# Changing a minibinder against a cyanobacterial DUF433 protein

The target is a DUF433 domain-containing protein from Cyanophyceae: MIQSLIQLHDYFYVLASDDIRIKGTRISIEQILYEYLYNHQSPEEIQKHFTTVTLEQIYATILYYFRNQEQVSDYLENWLTATNQAETEHDQNPPTVVKRLLKLKAEQEAVKVSQECP

The starting design is a 77-residue, four-helix minibinder: MPKLSKEDKVELIELLEEEFKKSPKAADIFLMYLKKLVPEAVKDEEFYKFQDEVQNSKSDEEFKKILKKYKEKFKNQ

One side of the site is largely polar, with target D19, R21, R26 and E30 facing the binder's helices 2 and 4. Helix 2 continues past target W79, E87, H90 and D91, then joins helix 1 against a hydrophobic patch at target V97, V98, L101 and L102.

All structures and binding effects here are model predictions, not experimental findings. Target residues are labelled as such, and all others belong to the binder.

## Mutant 1: L12D/Y33Q/D60Y

In the starting design, L12 rests on target V97 and L101, Y33 hydrogen-bonds to target D91, and D60 pairs with target R21 and R26. The mutant is predicted to bind far worse, and no reliable binding pose emerges. Putting a charge against hydrophobic residues, removing a ring and giving up salt bridges could each contribute.

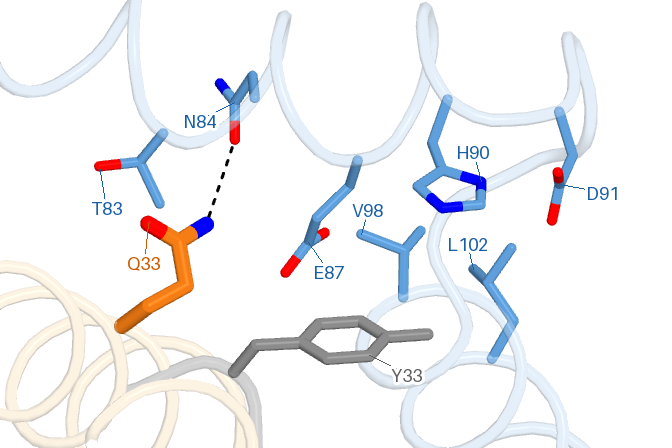
Y33Q, with the old side chain gray, the new one orange, and target residues including E87, H90 and D91 blue. Only one of the repeated predictions is pictured each time, with dashes for its possible hydrogen bonds; the discussion ignores those that don't recur across predictions.

## Mutant 2: Y33H/F63V

Y33, in helix 2, lies against target E87, H90 and V98, while F63, in helix 4, leans on target R26. Predicted affinity decreases. H33 keeps the hydrogen bond to target D91 but misses target V98, and V63 still meets the arginine. Both smaller side chains probably fill their spaces less well.

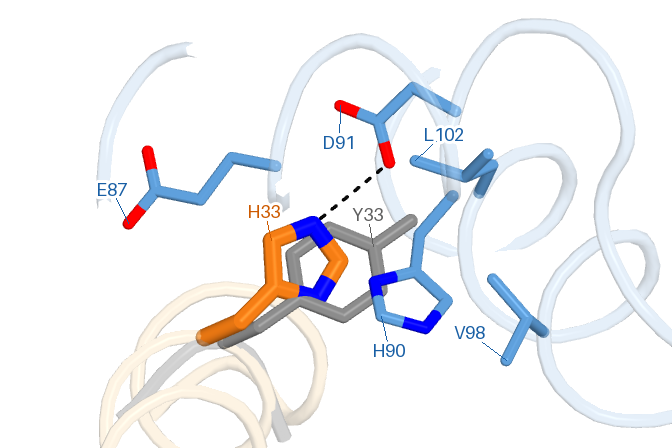
Y33H beside target E87, H90, D91 and V98.

## Mutant 3: L4G/P24Y/M32S

L4 touches target L101, P24 meets target L15 and R26 at the start of helix 2, and M32 covers target W79. The calculation disfavors this combination. G4 and S32 make no lasting contact, and Y24 only grazes target R21 and R26, so lost hydrophobic packing is a likely cause.

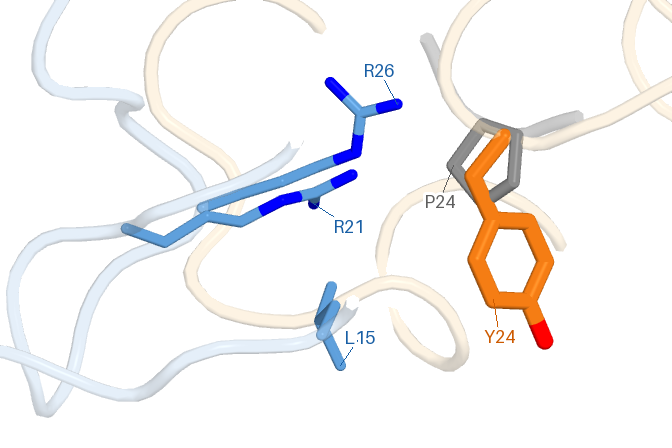
P24Y near target L15, R21 and R26.

## Mutant 4: L12W/Y33L/K58Y/F63N

L12 and Y33 both reach the hydrophobic patch, while F63 and the backbone of loop residue K58 engage target R26. These changes are predicted to weaken binding greatly. W12 loses target L101, L33 loses target H90, D91 and V98, Y58 lacks the backbone hydrogen bond, and N63 hardly reaches the arginine. Both sides of the interface appear to suffer.

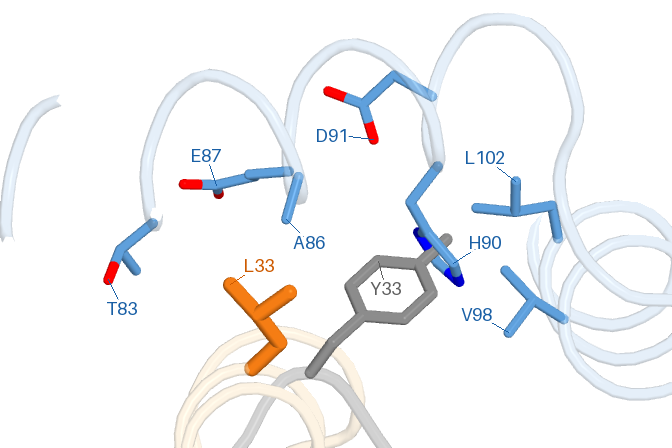
Y33L among target A86, E87, H90, D91 and V98.

## Mutant 5: E19S/D28Y/F30H/K36Q

D28 and K36 form salt bridges with target R26 and E87, respectively. F30 sits against target H90, which E19 skims. Predicted affinity decreases sharply, and the binder cannot be placed with confidence. Removing charge pairs at separate points along helix 2 plausibly unseats it.

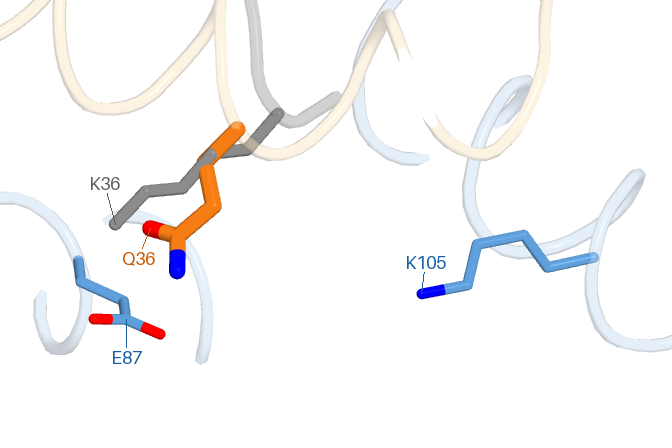
K36Q with target E87 and K105.

## Mutant 6: L12R/P24Y/F63Y

L12 contacts target V97 and L101, P24 contacts target L15, and F63 contacts target R26. The calculation strongly disfavors the mutant. Both tyrosines lie against target R26, but R12 keeps only target V97, and D60 loses its bridge to target R21. A charge beside the hydrophobic patch may be part of the cost.

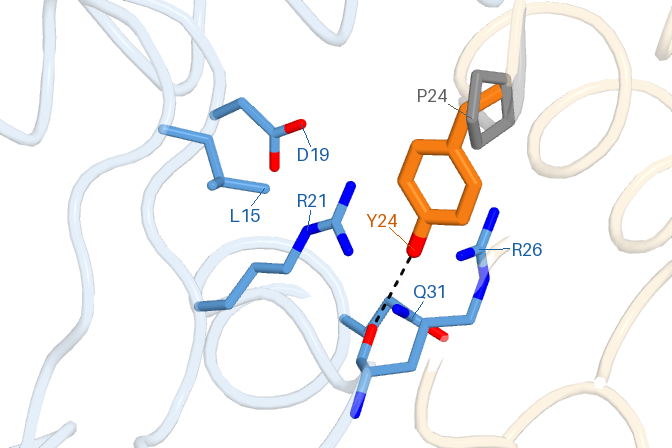
P24Y with target L15, D19, R21 and R26.

## Mutant 7: L12F/S59D

L12 spans target V97 and L101 from helix 1, and loop residue S59 brushes target R26. Predicted affinity is essentially unchanged, so the starting design remains the running best. F12 makes only marginal contact, but E11 gains hydrogen bonds to the backbone of target T96 and V97, which may compensate.

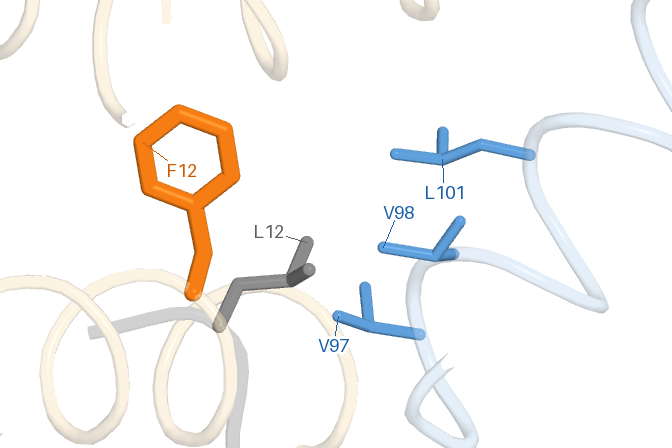
L12F facing target V97, V98 and L101.

## Mutant 8: D28W/F63Q

D28 and F63 both hold target R26, one by charge and the other by packing. Replacing them is predicted to weaken binding. Q63 hydrogen-bonds to the arginine, but W28 merely skims target Q31, and D60 loses target R21. A neutral hydrogen bond probably cannot replace the missing charge pairs.

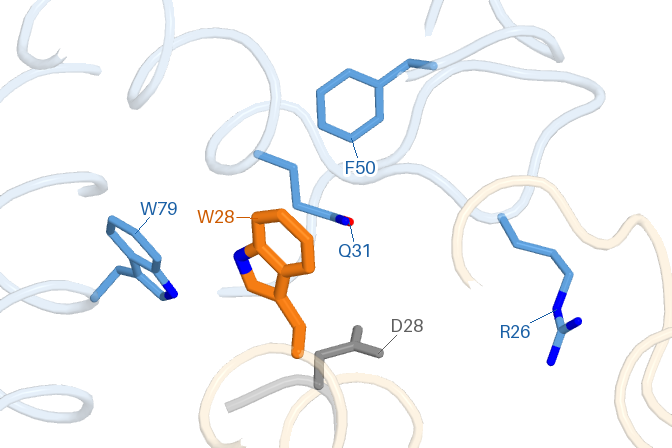
D28W near target R26, Q31, F50 and W79.

## Mutant 9: D8T/K25E/Q55L/F63A

D8 pairs with target R100, and K25 with target D19 and E30. Q55 grazes target I27 and H49, and F63 rests on target R26. This mutant is predicted to bind much worse, with no dependable pose. Charge reversal at position 25, facing acidic residues, is a plausible cause, though it is not tested alone.

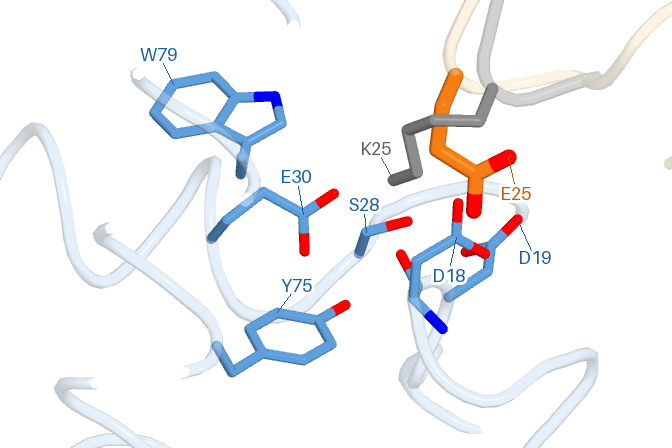
K25E laid onto the earlier design's pose, near target D18, D19, S28 and E30.

## Mutant 10: E19D/Y33W

E19 lies at the edge of target H90, while Y33 presses against that histidine and hydrogen-bonds to target D91. The pair is disfavored by the calculation. D19 stays peripheral, and W33 keeps the packing partners but loses the hydrogen bond, suggesting that tyrosine's hydroxyl is worth more here than a larger ring.

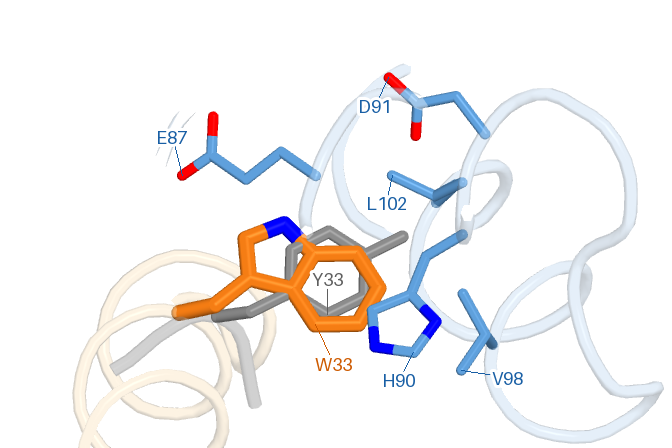
Y33W beside target E87, H90, D91 and V98.

## Mutant 11: I29H/K36I/N56A/K58R

I29 touches target A82 and T83, K36 pairs with target E87, and N56 and K58 hydrogen-bond to target T51 and R26, respectively. Predicted affinity decreases. H29 gains a hydrogen bond to target T83, but those polar links at the other changed positions disappear, probably outweighing it.

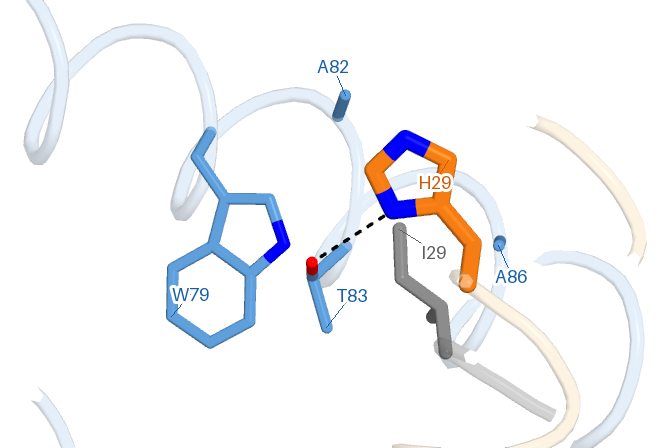
I29H against target W79, A82, T83 and A86.

## Mutant 12: M32F/V42T/S59N

M32 lies on target W79, while loop residues V42 and S59 just reach target L104 and R26. The mutant is predicted to bind about as well as the running best and is not kept. F32 spreads across target Y34, W79 and T83, so a ring seems to fit, though the broader contact brings no evident net gain.

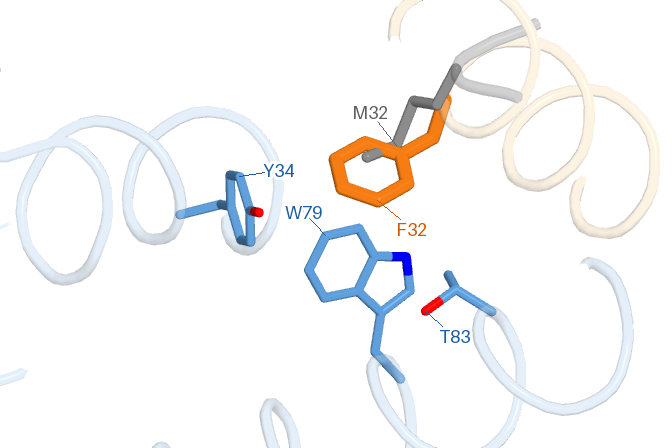
M32F with target Y34, W79 and T83.

## Mutant 13: S23G/S57A

Both serines sit in loops: S23 has no stable target contact, and S57 brushes target R26. The changes are predicted to strengthen binding, and this becomes the running best.

Neither new residue adds a contact. However, D28 gains a salt bridge to target R21, and K25 shifts from target D19 and S28 to target D18. The loops may let helix 2 settle differently, but similar shifts occur in disfavored mutants, so the contacts do not fully explain the gain.

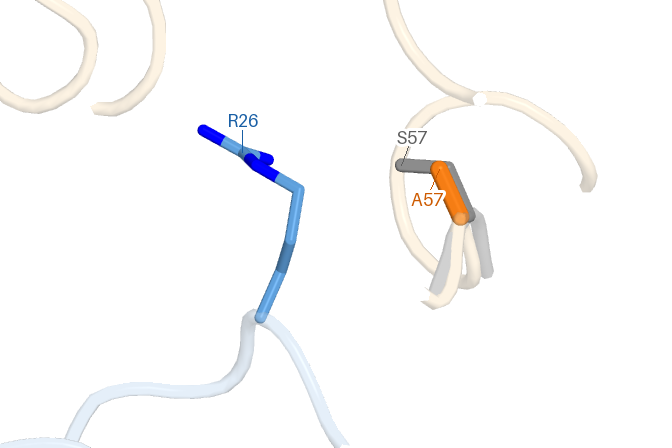
S57A next to target R26.

## Mutant 14: K25L/L37F/N56T/F63N

With S23G/S57A carried forward, K25 engages target D18 and E30, and L37 nestles among target V98, L101 and L102. N56 meets target F50 and T51, and F63 meets target R26. Predicted affinity decreases steeply. L25 and N63 make only glancing contacts, F37 retains just target L102, and T56 moves to target T52. Lost charge pairing and poorer packing probably add up.

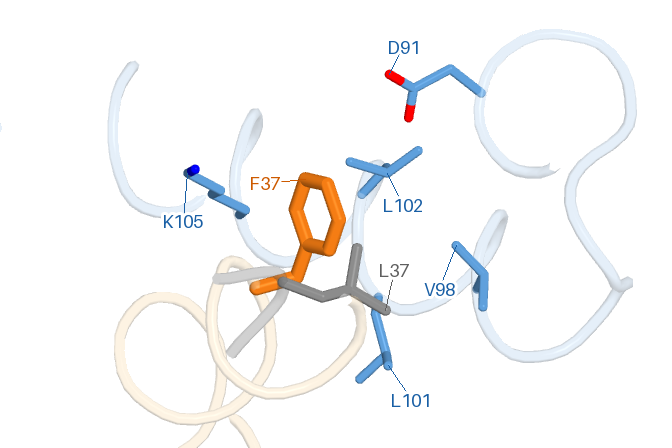
L37F among target V98, L101, L102 and K105.

## Mutant 15: D8E/K35M/Q55K

D8, in helix 1, touches target V97 and pairs with target R100. K35 skims target H49, while Q55, in helix 3, hydrogen-bonds to that histidine and touches target F50. The calculation favors this mutant, making it the running best.

E8 keeps the salt bridge and now also lies along target R100, plausibly thanks to its extra methylene. M35 has no lasting contact, K55 keeps only target F50, and L37 and E40 gain packing against target K105. No single change can be given the credit.

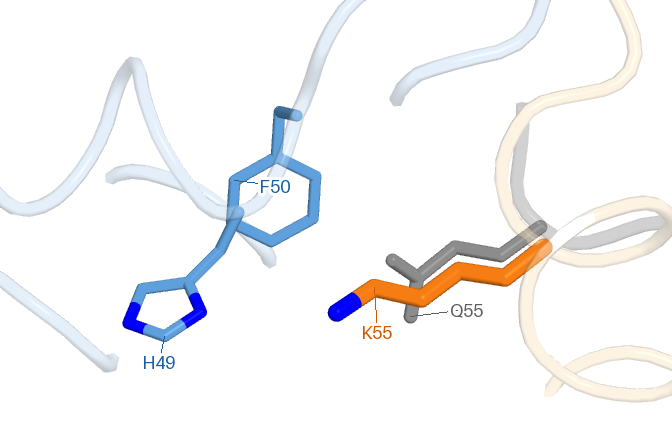
Q55K beside target H49 and F50.

## Mutant 16: E19Q/E46D/L67M/K69E

E19 grazes target H90, while E46 in helix 3 and L67 and K69 in helix 4 have no persistent target contact. Predicted affinity increases, and all four changes join the running best. The new residues remain peripheral; Y33 gains packing against target D91, and D60 loses its bridge to target R21. The effect may be indirect, as these contacts offer no clear explanation.

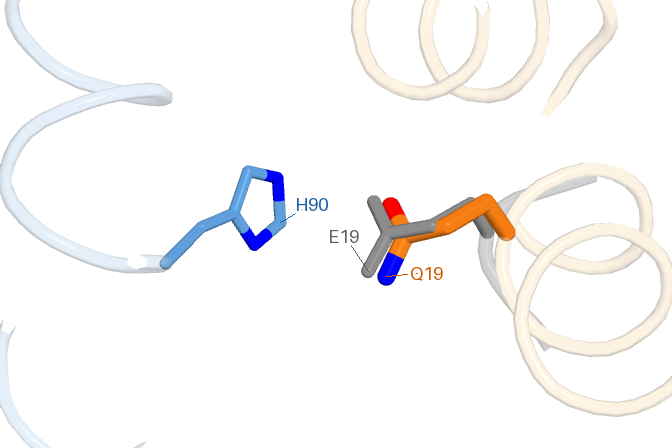
E19Q near target H90.

## Mutant 17: L15I/D28G

L15 rests on target P95, and D28 now bridges target R21 and R26. The mutant is predicted to bind far worse. I15 still touches the proline, whereas G28 loses both arginines. Glycine also tends to destabilize helices, making D28G the likelier cause, although L15I may contribute.

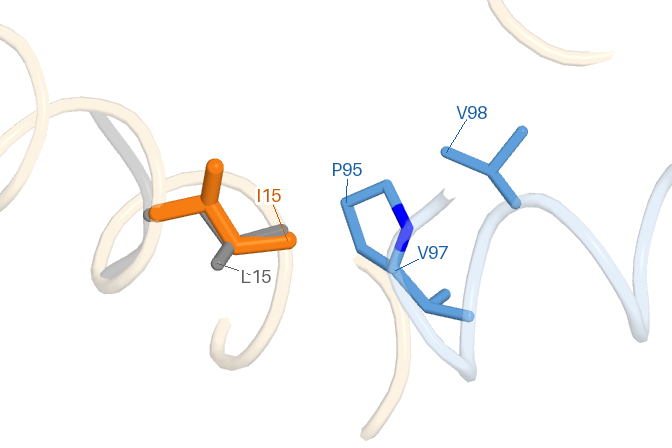
L15I facing target P95, V97 and V98.

## Mutant 18: K25F/Y33H/N56L

K25 sits among target D18, D19 and E30, Y33 hydrogen-bonds to target D91, and N56 bonds to the backbone of target H49 and T51. This set is heavily disfavored by the calculation. F25 lies instead against target Q31, W79 and T83, while H33 and L56 scarcely reach the target. New hydrophobic contact apparently cannot replace these specific polar interactions.

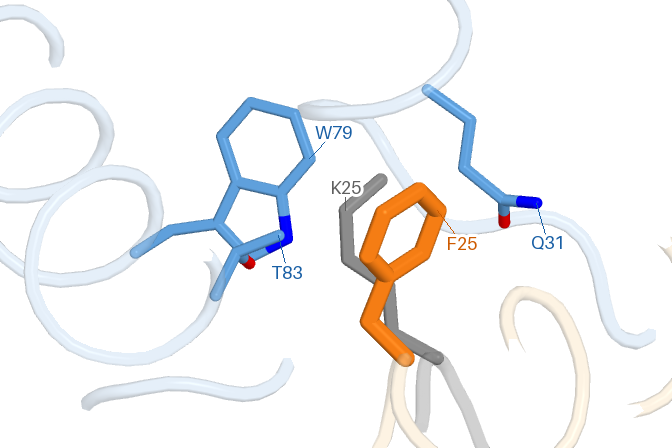
K25F, with the old binder laid onto the new pose, near target Q31, W79 and T83.

## Mutant 19: Q19W/K36L

Q19 lightly contacts target H90, and K36 pairs with target E87. The changes are predicted to weaken binding substantially. W19 gains contact with target A86 and H90, including a hydrogen bond, but L36 cannot form the salt bridge, and E40 loses its own to target K105. The lost charge pairs may dominate, or the bulky tryptophan may disturb the fit nearby.

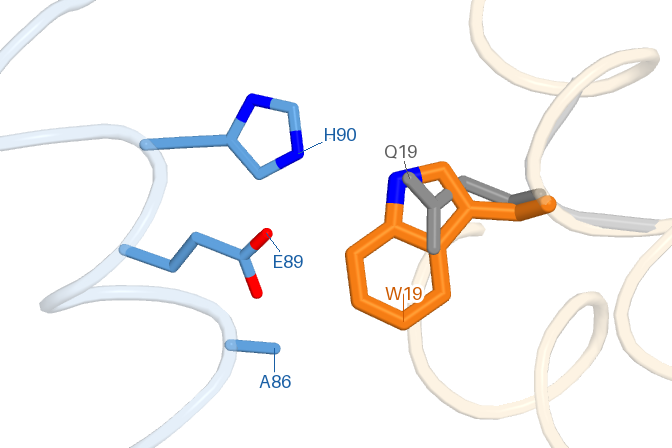
Q19W beside target A86, E89 and H90.

## The final design and what the target wants

The best design overall carries D8E/E19Q/S23G/K35M/E46D/Q55K/S57A/L67M/K69E, from mutants 13, 15 and 16. It is predicted to bind far better than the start, with a confidently modelled interface.

Its sequence is: MPKLSKEEKVELIELLEEQFKKGPKAADIFLMYLMKLVPEAVKDEDFYKFQDEVKNAKSDEEFKKIMKEYKEKFKNQ

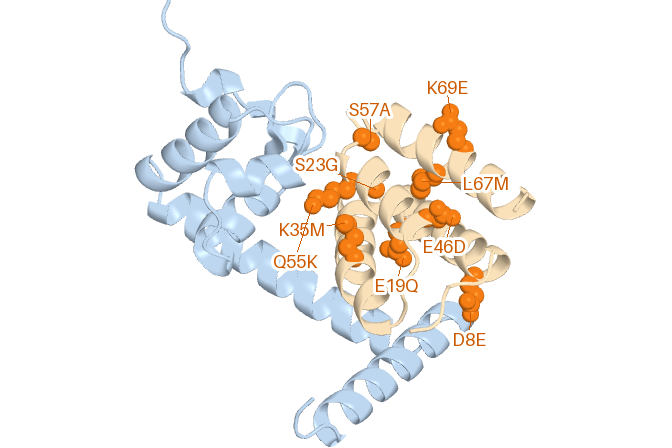
The final complex, with the target pale blue, the binder pale orange, and side chains that differ from the start as orange spheres.

The predictions favor matched charges along helix 2: K25 for target D18 and E30, D28 for target R21 and R26, K36 for target E87, and E40 for target K105. At position 33 they favor tyrosine, which combines ring packing with a hydrogen bond to target D91.

The modelled hydrophobic contacts come from L12, L15, L37 and A41 along target P95 to L104, and from M32 on target W79. Phenylalanine appears tolerated at positions 12 and 32. Around these, E8 pairs with target R100, N56 hydrogen-bonds to the backbone of target H49 and T51, and D60 and F63 hold target R26.

The calculation disfavors mutants that remove the helix 2 charge pairs, put a charge at position 12, or replace Y33, N56 or F63. Because changes always come in groups, these preferences are inferences. The predicted gains come from keeping the central contacts while making modest changes in loops, at the rim and away from the interface.